Target, a bacterial DUF3800 domain-containing protein: MTQTYNIYGDESCHIENDHNKVMVLGVVWCPDKITKKIGRDIREIKRKHGLKADFEIKWTKVSKSKVDFYLEIVEYFFNNNALRFRGLVVPDKSKLDHERFGSEHNEFYYKMYFYVLRNIIQNDNRYRVYLDIKDTLGREKLDVLKGCLQNANYDYNRNAIERIQHIRSHEVEQLQLADLFIGALGYVHRGLTSNEGKVEIIEKIKERSAKSLTRSTFPSETKFNVFVWEAN

Starting minibinder: MTLEEVYKIAVNIVNSYKFASSFLDKEERKEEFDNSKAQAKYAMKDLSEEEKQELKDRLEEEFKDSEIAQELIKKAF

All structures and binding effects described here are computed predictions, and none has been measured.

## Design 1: F23V

In helix 1 of the starting binder, the first parent, F23 packs against target F101, K111, F114 and Y115 and makes a backbone hydrogen bond to R100. What does F23V do?

Prediction: The substitution is predicted to be deleterious, and the parent stays. No reliable bound arrangement emerges. Valine is probably too short to replace a ring that spans several target side chains.

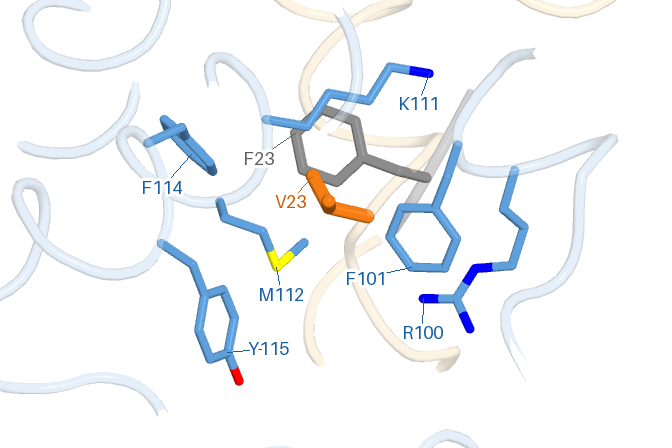
F23V, with the old side chain in gray, the new one in orange, and target residues including F101, K111, F114 and Y115 in blue. The close-ups each come from a single predicted structure, whose polar contacts are dashed; the text counts only contacts that most of the models share.

## Design 2: Q39Y

Binder Q39, in helix 2, hydrogen-bonds to target R158 and the backbones of Q150 and D155, and touches N151 and Y156. How does Q39Y fare?

Prediction: The predicted effect is negative, so Q39 remains. The binder cannot be placed with confidence. A rigid aromatic ring may fit poorly among the backbone groups that the amide engages.

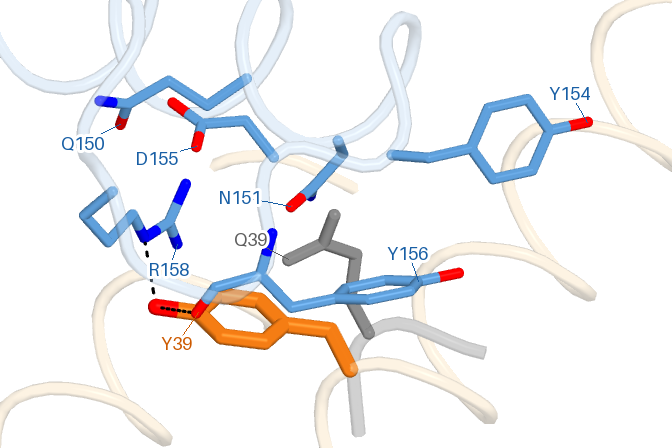
Q39Y beside target Q150, N151, D155, Y156 and R158.

## Design 3: F23M

What if F23M puts a flexible hydrophobic chain where the binder's ring meets target F101, K111, F114 and Y115?

Prediction: Methionine is predicted to be deleterious and is not kept. The binding mode is uncertain, but together with valine, this result suggests that hydrophobicity alone cannot replace the flat ring.

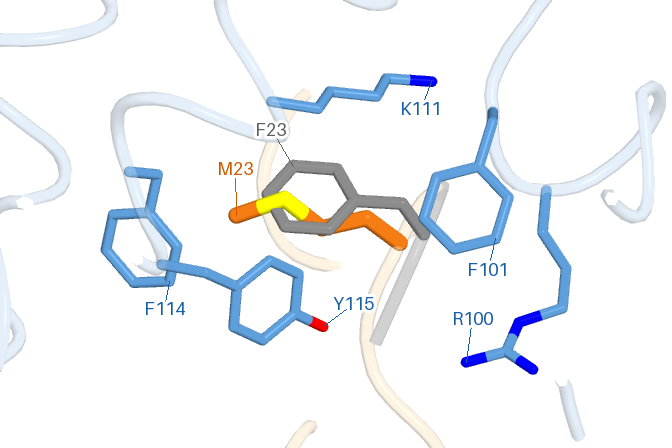
F23M with target R100, F101, K111, F114 and Y115.

## Design 4: N35D

N35, in binder helix 2, hydrogen-bonds to the backbone of target A152 and to Y154, against which it also rests. What follows from N35D?

Prediction: The predicted effect is negative, leaving the parent unchanged. There is no dependable model of the new contacts. Aspartate keeps the same bulk while adding a charge that is probably costly to bury near a backbone carbonyl.

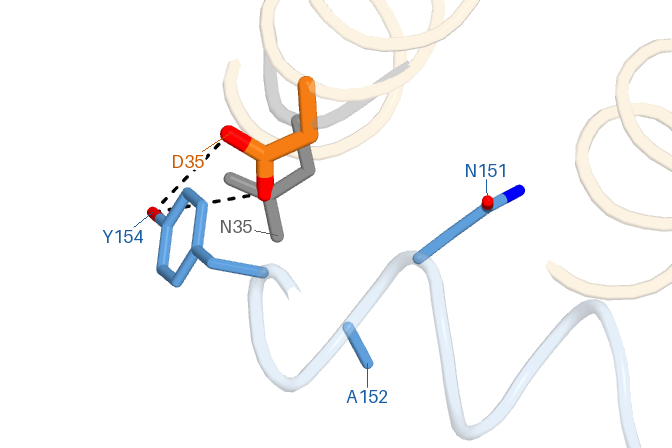
N35D next to target N151, A152 and Y154.

## Design 5: I9W

Binder I9, in helix 1, lies against target R158. How does the design respond to I9W?

Prediction: Tryptophan is predicted to be deleterious, so I9 stays. The complex is too uncertain for contacts to explain why. Although an indole can stack on arginine, its bulk may not fit here.

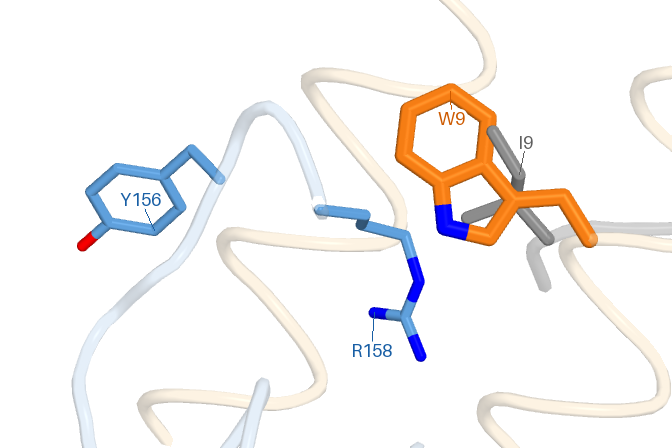
I9W near target Y156 and R158.

## Design 6: E28Q

In binder helix 2, E28 forms a salt bridge with target R118 and a hydrogen bond with Y115. What happens when E28Q neutralizes it?

Prediction: The substitution is predicted to be neutral, and the parent is retained. Q28 only grazes Y115 and R118, which suggests that the polar bonds contribute little in this parent, perhaps because water competes for them.

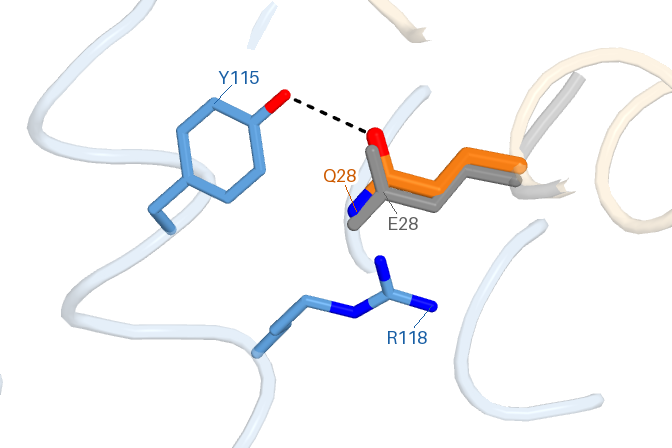
E28Q with target Y115 and R118.

## Design 7: N35A

N35A replaces the binder side chain that hydrogen-bonds to target Y154 and the A152 backbone with a methyl group. What is the effect?

Prediction: The predicted effect is strongly positive, and this design becomes the parent. A35 gives up both bonds but still packs against Y154. Elsewhere, binder S36 and the I13 backbone gain hydrogen bonds to target N151, and binder E32 reaches A152. Binder S16 loses its bond to the target C148 backbone, while F19 and L24 part from target K111 and Y115, respectively. The smaller residue probably lets the helices settle into a better fit around N151 and A152.

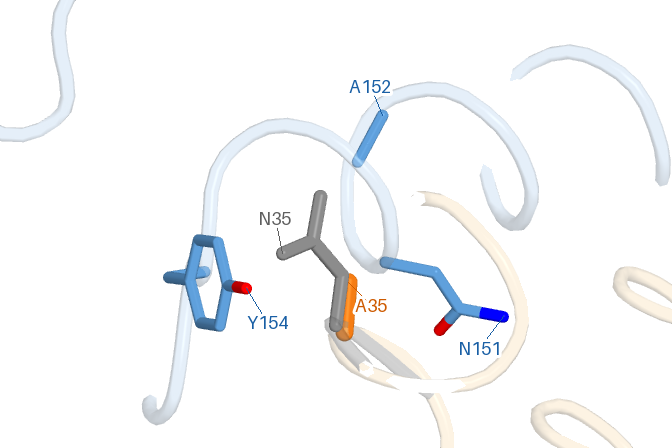
N35A beside target N151, A152 and Y154.

## Design 8: E28F

In the parent carrying A35, binder E28 both hydrogen-bonds to and rests against target Y115. What does E28F do?

Prediction: Phenylalanine is predicted to be deleterious, and E28 stays. F28 loses Y115 and merely brushes R118, although binder L24 regains contact with Y115. Since glutamine is tolerated in the earlier parent, the cost may come from leaving a large nonpolar ring with little to pack against.

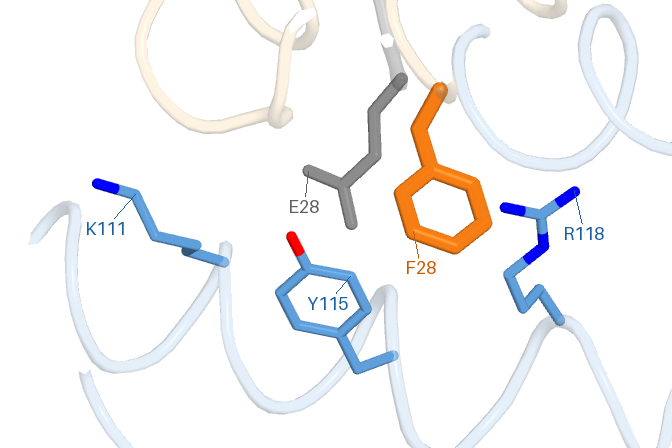
E28F near target K111, Y115 and R118.

## Design 9: A35M and Y42I

Along binder helix 2, A35 touches target Y154 and Y42 touches target Y156. How do A35M and Y42I fare together?

Prediction: The pair is predicted to be strongly deleterious, and neither is kept. No trustworthy placement of the binder results. Methionine may crowd a close approach, and isoleucine may sacrifice aromatic packing, but their effects cannot be separated.

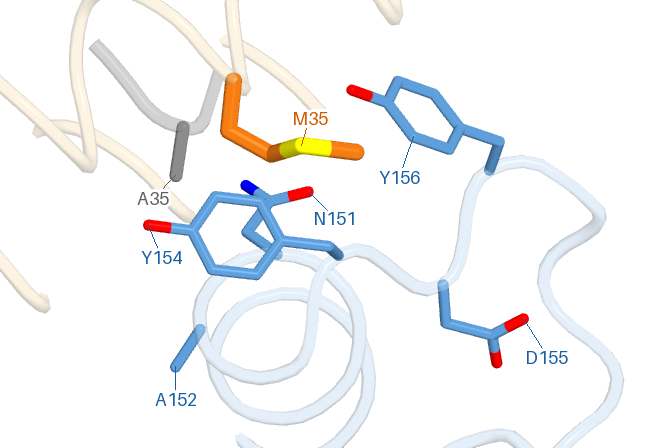
A35M with target N151, A152, Y154 and Y156.

## Design 10: Q39N

Binder Q39 now contacts target N151 and Y156 and hydrogen-bonds to R158 and the D155 backbone. What comes of shortening it by one carbon with Q39N?

Prediction: The predicted effect is positive, so N39 joins A35 in the parent. It keeps the Y156 contact and the R158 bond, and its backbone partner switches to N151. Binder S16 and Y42 recover hydrogen bonds to the target C148 backbone and N157, respectively. The shorter amide seems to preserve polar pairing while letting other residues sit better.

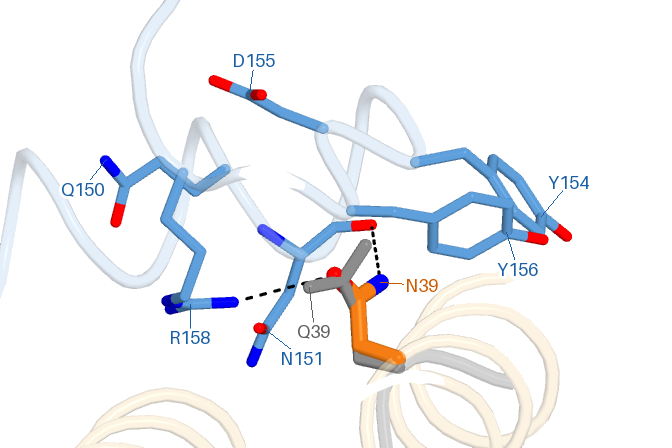
Q39N among target N151, D155, Y156 and R158.

## Design 11: F19L and F23I

On binder helix 1, F19 packs against target Y110, V144 and C148, and F23 against target F101, K111 and F114. What happens when F19L and F23I make both aliphatic?

Prediction: Together they are predicted to be deleterious, and both rings stay. L19 keeps Y110 and V144 but loses C148. I23 trades F101 and F114 for E107 and Y110, retaining K111 and adding a backbone hydrogen bond to it. Binder L24 and E28 gain packing with target F114 and Y115, respectively. Lost aromatic packing is a plausible cause, though neither substitution is tested alone.

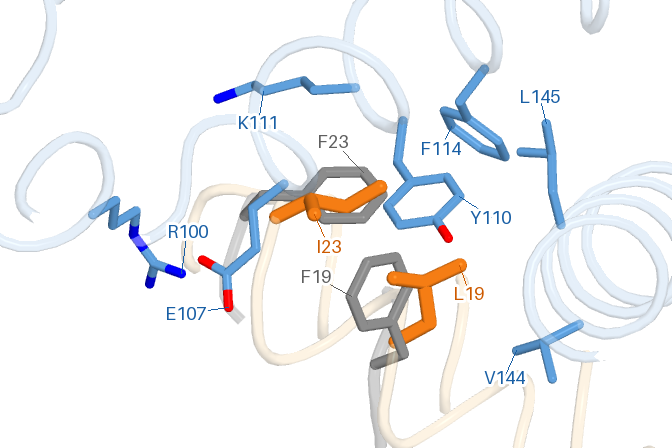
F19L and F23I with target E107, Y110, K111, F114 and V144.

## Design 12: E32M and K41I

In binder helix 2, E32 touches target A152, while K41 has no consistent target partner. What do E32M and K41I do together?

Prediction: The combination is predicted to be beneficial, and both enter the parent. M32 keeps A152 and adds target F114, whereas I41 still makes no lasting contact. A nonpolar chain plausibly suits A152 and F114 better than a carboxylate does, but an indirect contribution from K41I cannot be excluded.

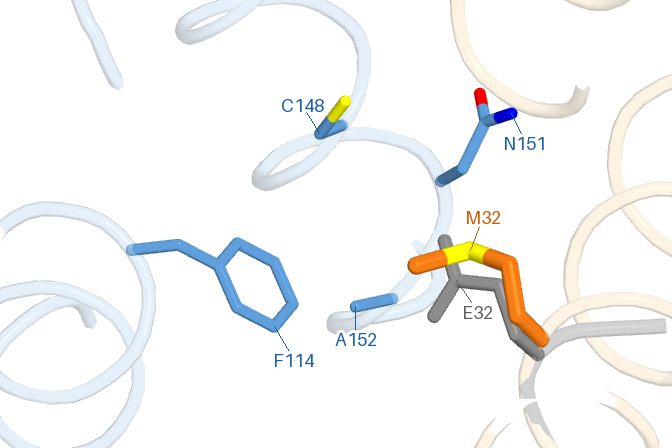
E32M beside target F114, C148, N151 and A152.

## Design 13: A20K

Binder A20, in helix 1, makes only glancing contact with target C148. How does A20K fare?

Prediction: The predicted effect is strongly negative, so A20 remains. K20 packs against target F114 as binder F23 loses that contact, and binder S36 loses its bond to N151. Binder I9 gains contact with target R158, and the F23 backbone bonds to R100. Lysine probably intrudes on the ring's packing and brings a charge into a nonpolar patch.

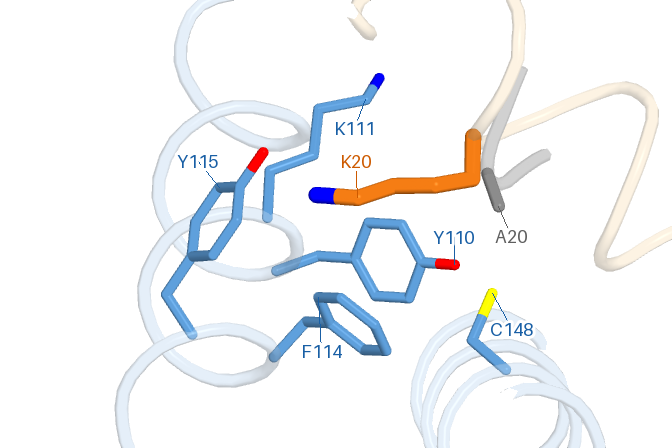
A20K with target Y110, K111, F114, Y115 and C148.

## Design 14: F23E

In the current parent, binder F23 rests on target K111 and F114, and its backbone hydrogen-bonds to K111. What does F23E do beside that lysine?

Prediction: Glutamate is predicted to be deleterious and is not adopted. E23 touches K111 without forming a salt bridge, loses F114, and makes its backbone bond to Y115 instead. As with the other replacements here, the site appears to prefer an aromatic ring.

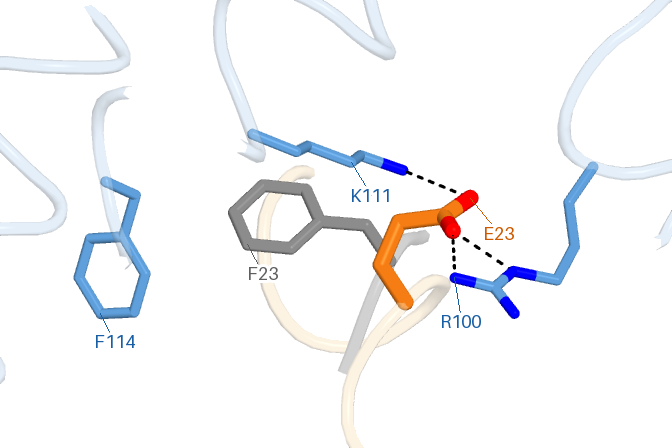
F23E near target R100, K111 and F114.

## Design 15: N39F

Binder N39 hydrogen-bonds to target R158 and the N151 backbone while touching Y156. What is the effect of N39F?

Prediction: The substitution is predicted to be strongly deleterious, and N39 stays. F39 contacts Q150, N151, D155, Y156 and R158 but cannot make the amide's hydrogen bonds. The bonds from binder I13 to N151 and from binder Y42 to N157 also disappear. As with tyrosine, a ring seems a poor match for this loop's polar groups, despite its broad contact.

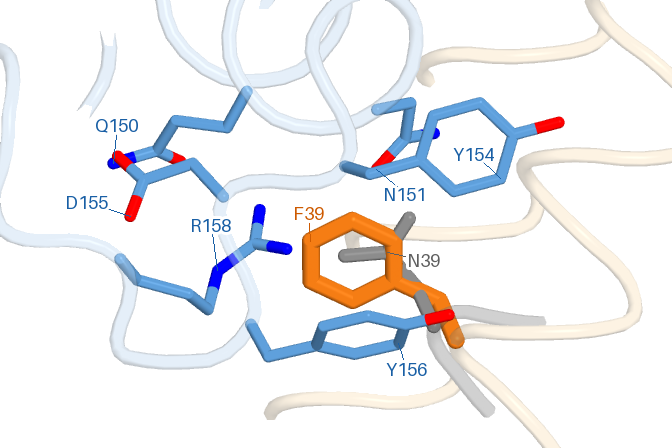
N39F among target Q150, N151, D155, Y156 and R158.

## Design 16: A20T and A35Y

Binder A20 lightly brushes target C148, and binder A35 sits against target A152 and Y154. What happens with A20T and A35Y together?

Prediction: Their predicted effect is strongly negative, and the parent stands. T20 packs against C148, Y35 keeps both partners, and binder E31 gains a salt bridge with target R118. These contacts do not explain the loss. Added bulk may disturb how the helices sit, but either substitution could be responsible.

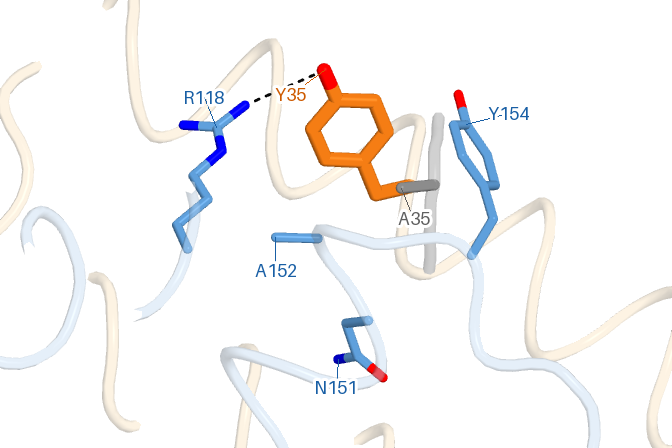
A35Y with target R118, N151, A152 and Y154.

## What the predictions favor

The best binder is design 12, which carries E32M, N35A, Q39N and K41I. It is predicted to be far better than the start, and its interface is modelled with confidence.

Final sequence: MTLEEVYKIAVNIVNSYKFASSFLDKEERKEMFDASKANAIYAMKDLSEEEKQELKDRLEEEFKDSEIAQELIKKAF

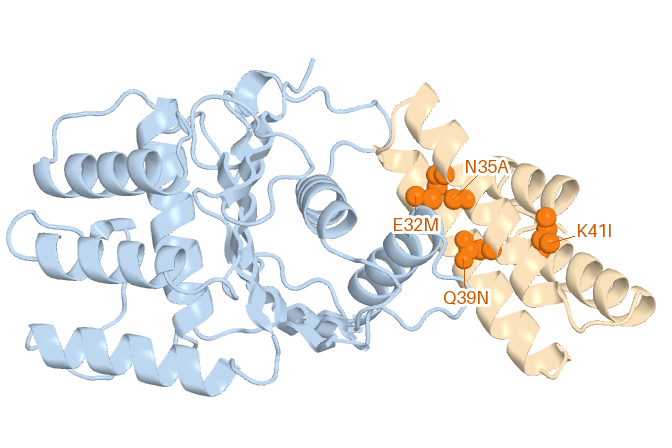
The whole final complex, with the target in pale blue, the binder in pale orange, and the side chains that differ from the start as orange spheres.

On binder helix 1, the predictions favor phenylalanine at position 23, against target K111 and F114. Binder F19 covers target Y110 and V144, although its ring is replaced only as part of a pair. Binder N12 and the I13 backbone add hydrogen bonds to target R158 and N151, respectively, and binder S16 lies against G147 and C148.

On helix 2, they favor a very small residue at position 35, against target A152 and Y154, and a short amide at 39, bonded to target R158 and the N151 backbone. Methionine at 32, spanning target F114 and A152, is favored in combination with I41. Position 28 appears to suit a polar side chain, with charge dispensable in the starting design. Binder S36 bonds to target N151, while binder A38 and Y42 rest on the target loop around Y156.

The predictions disfavor nonaromatic replacements at binder position 23, aromatic rings at 9, 28 and 39, lysine at 20, and aspartate at 35. Paired substitutions also caution against enlarging A20 or A35, where leaving room seems to matter more than adding contacts.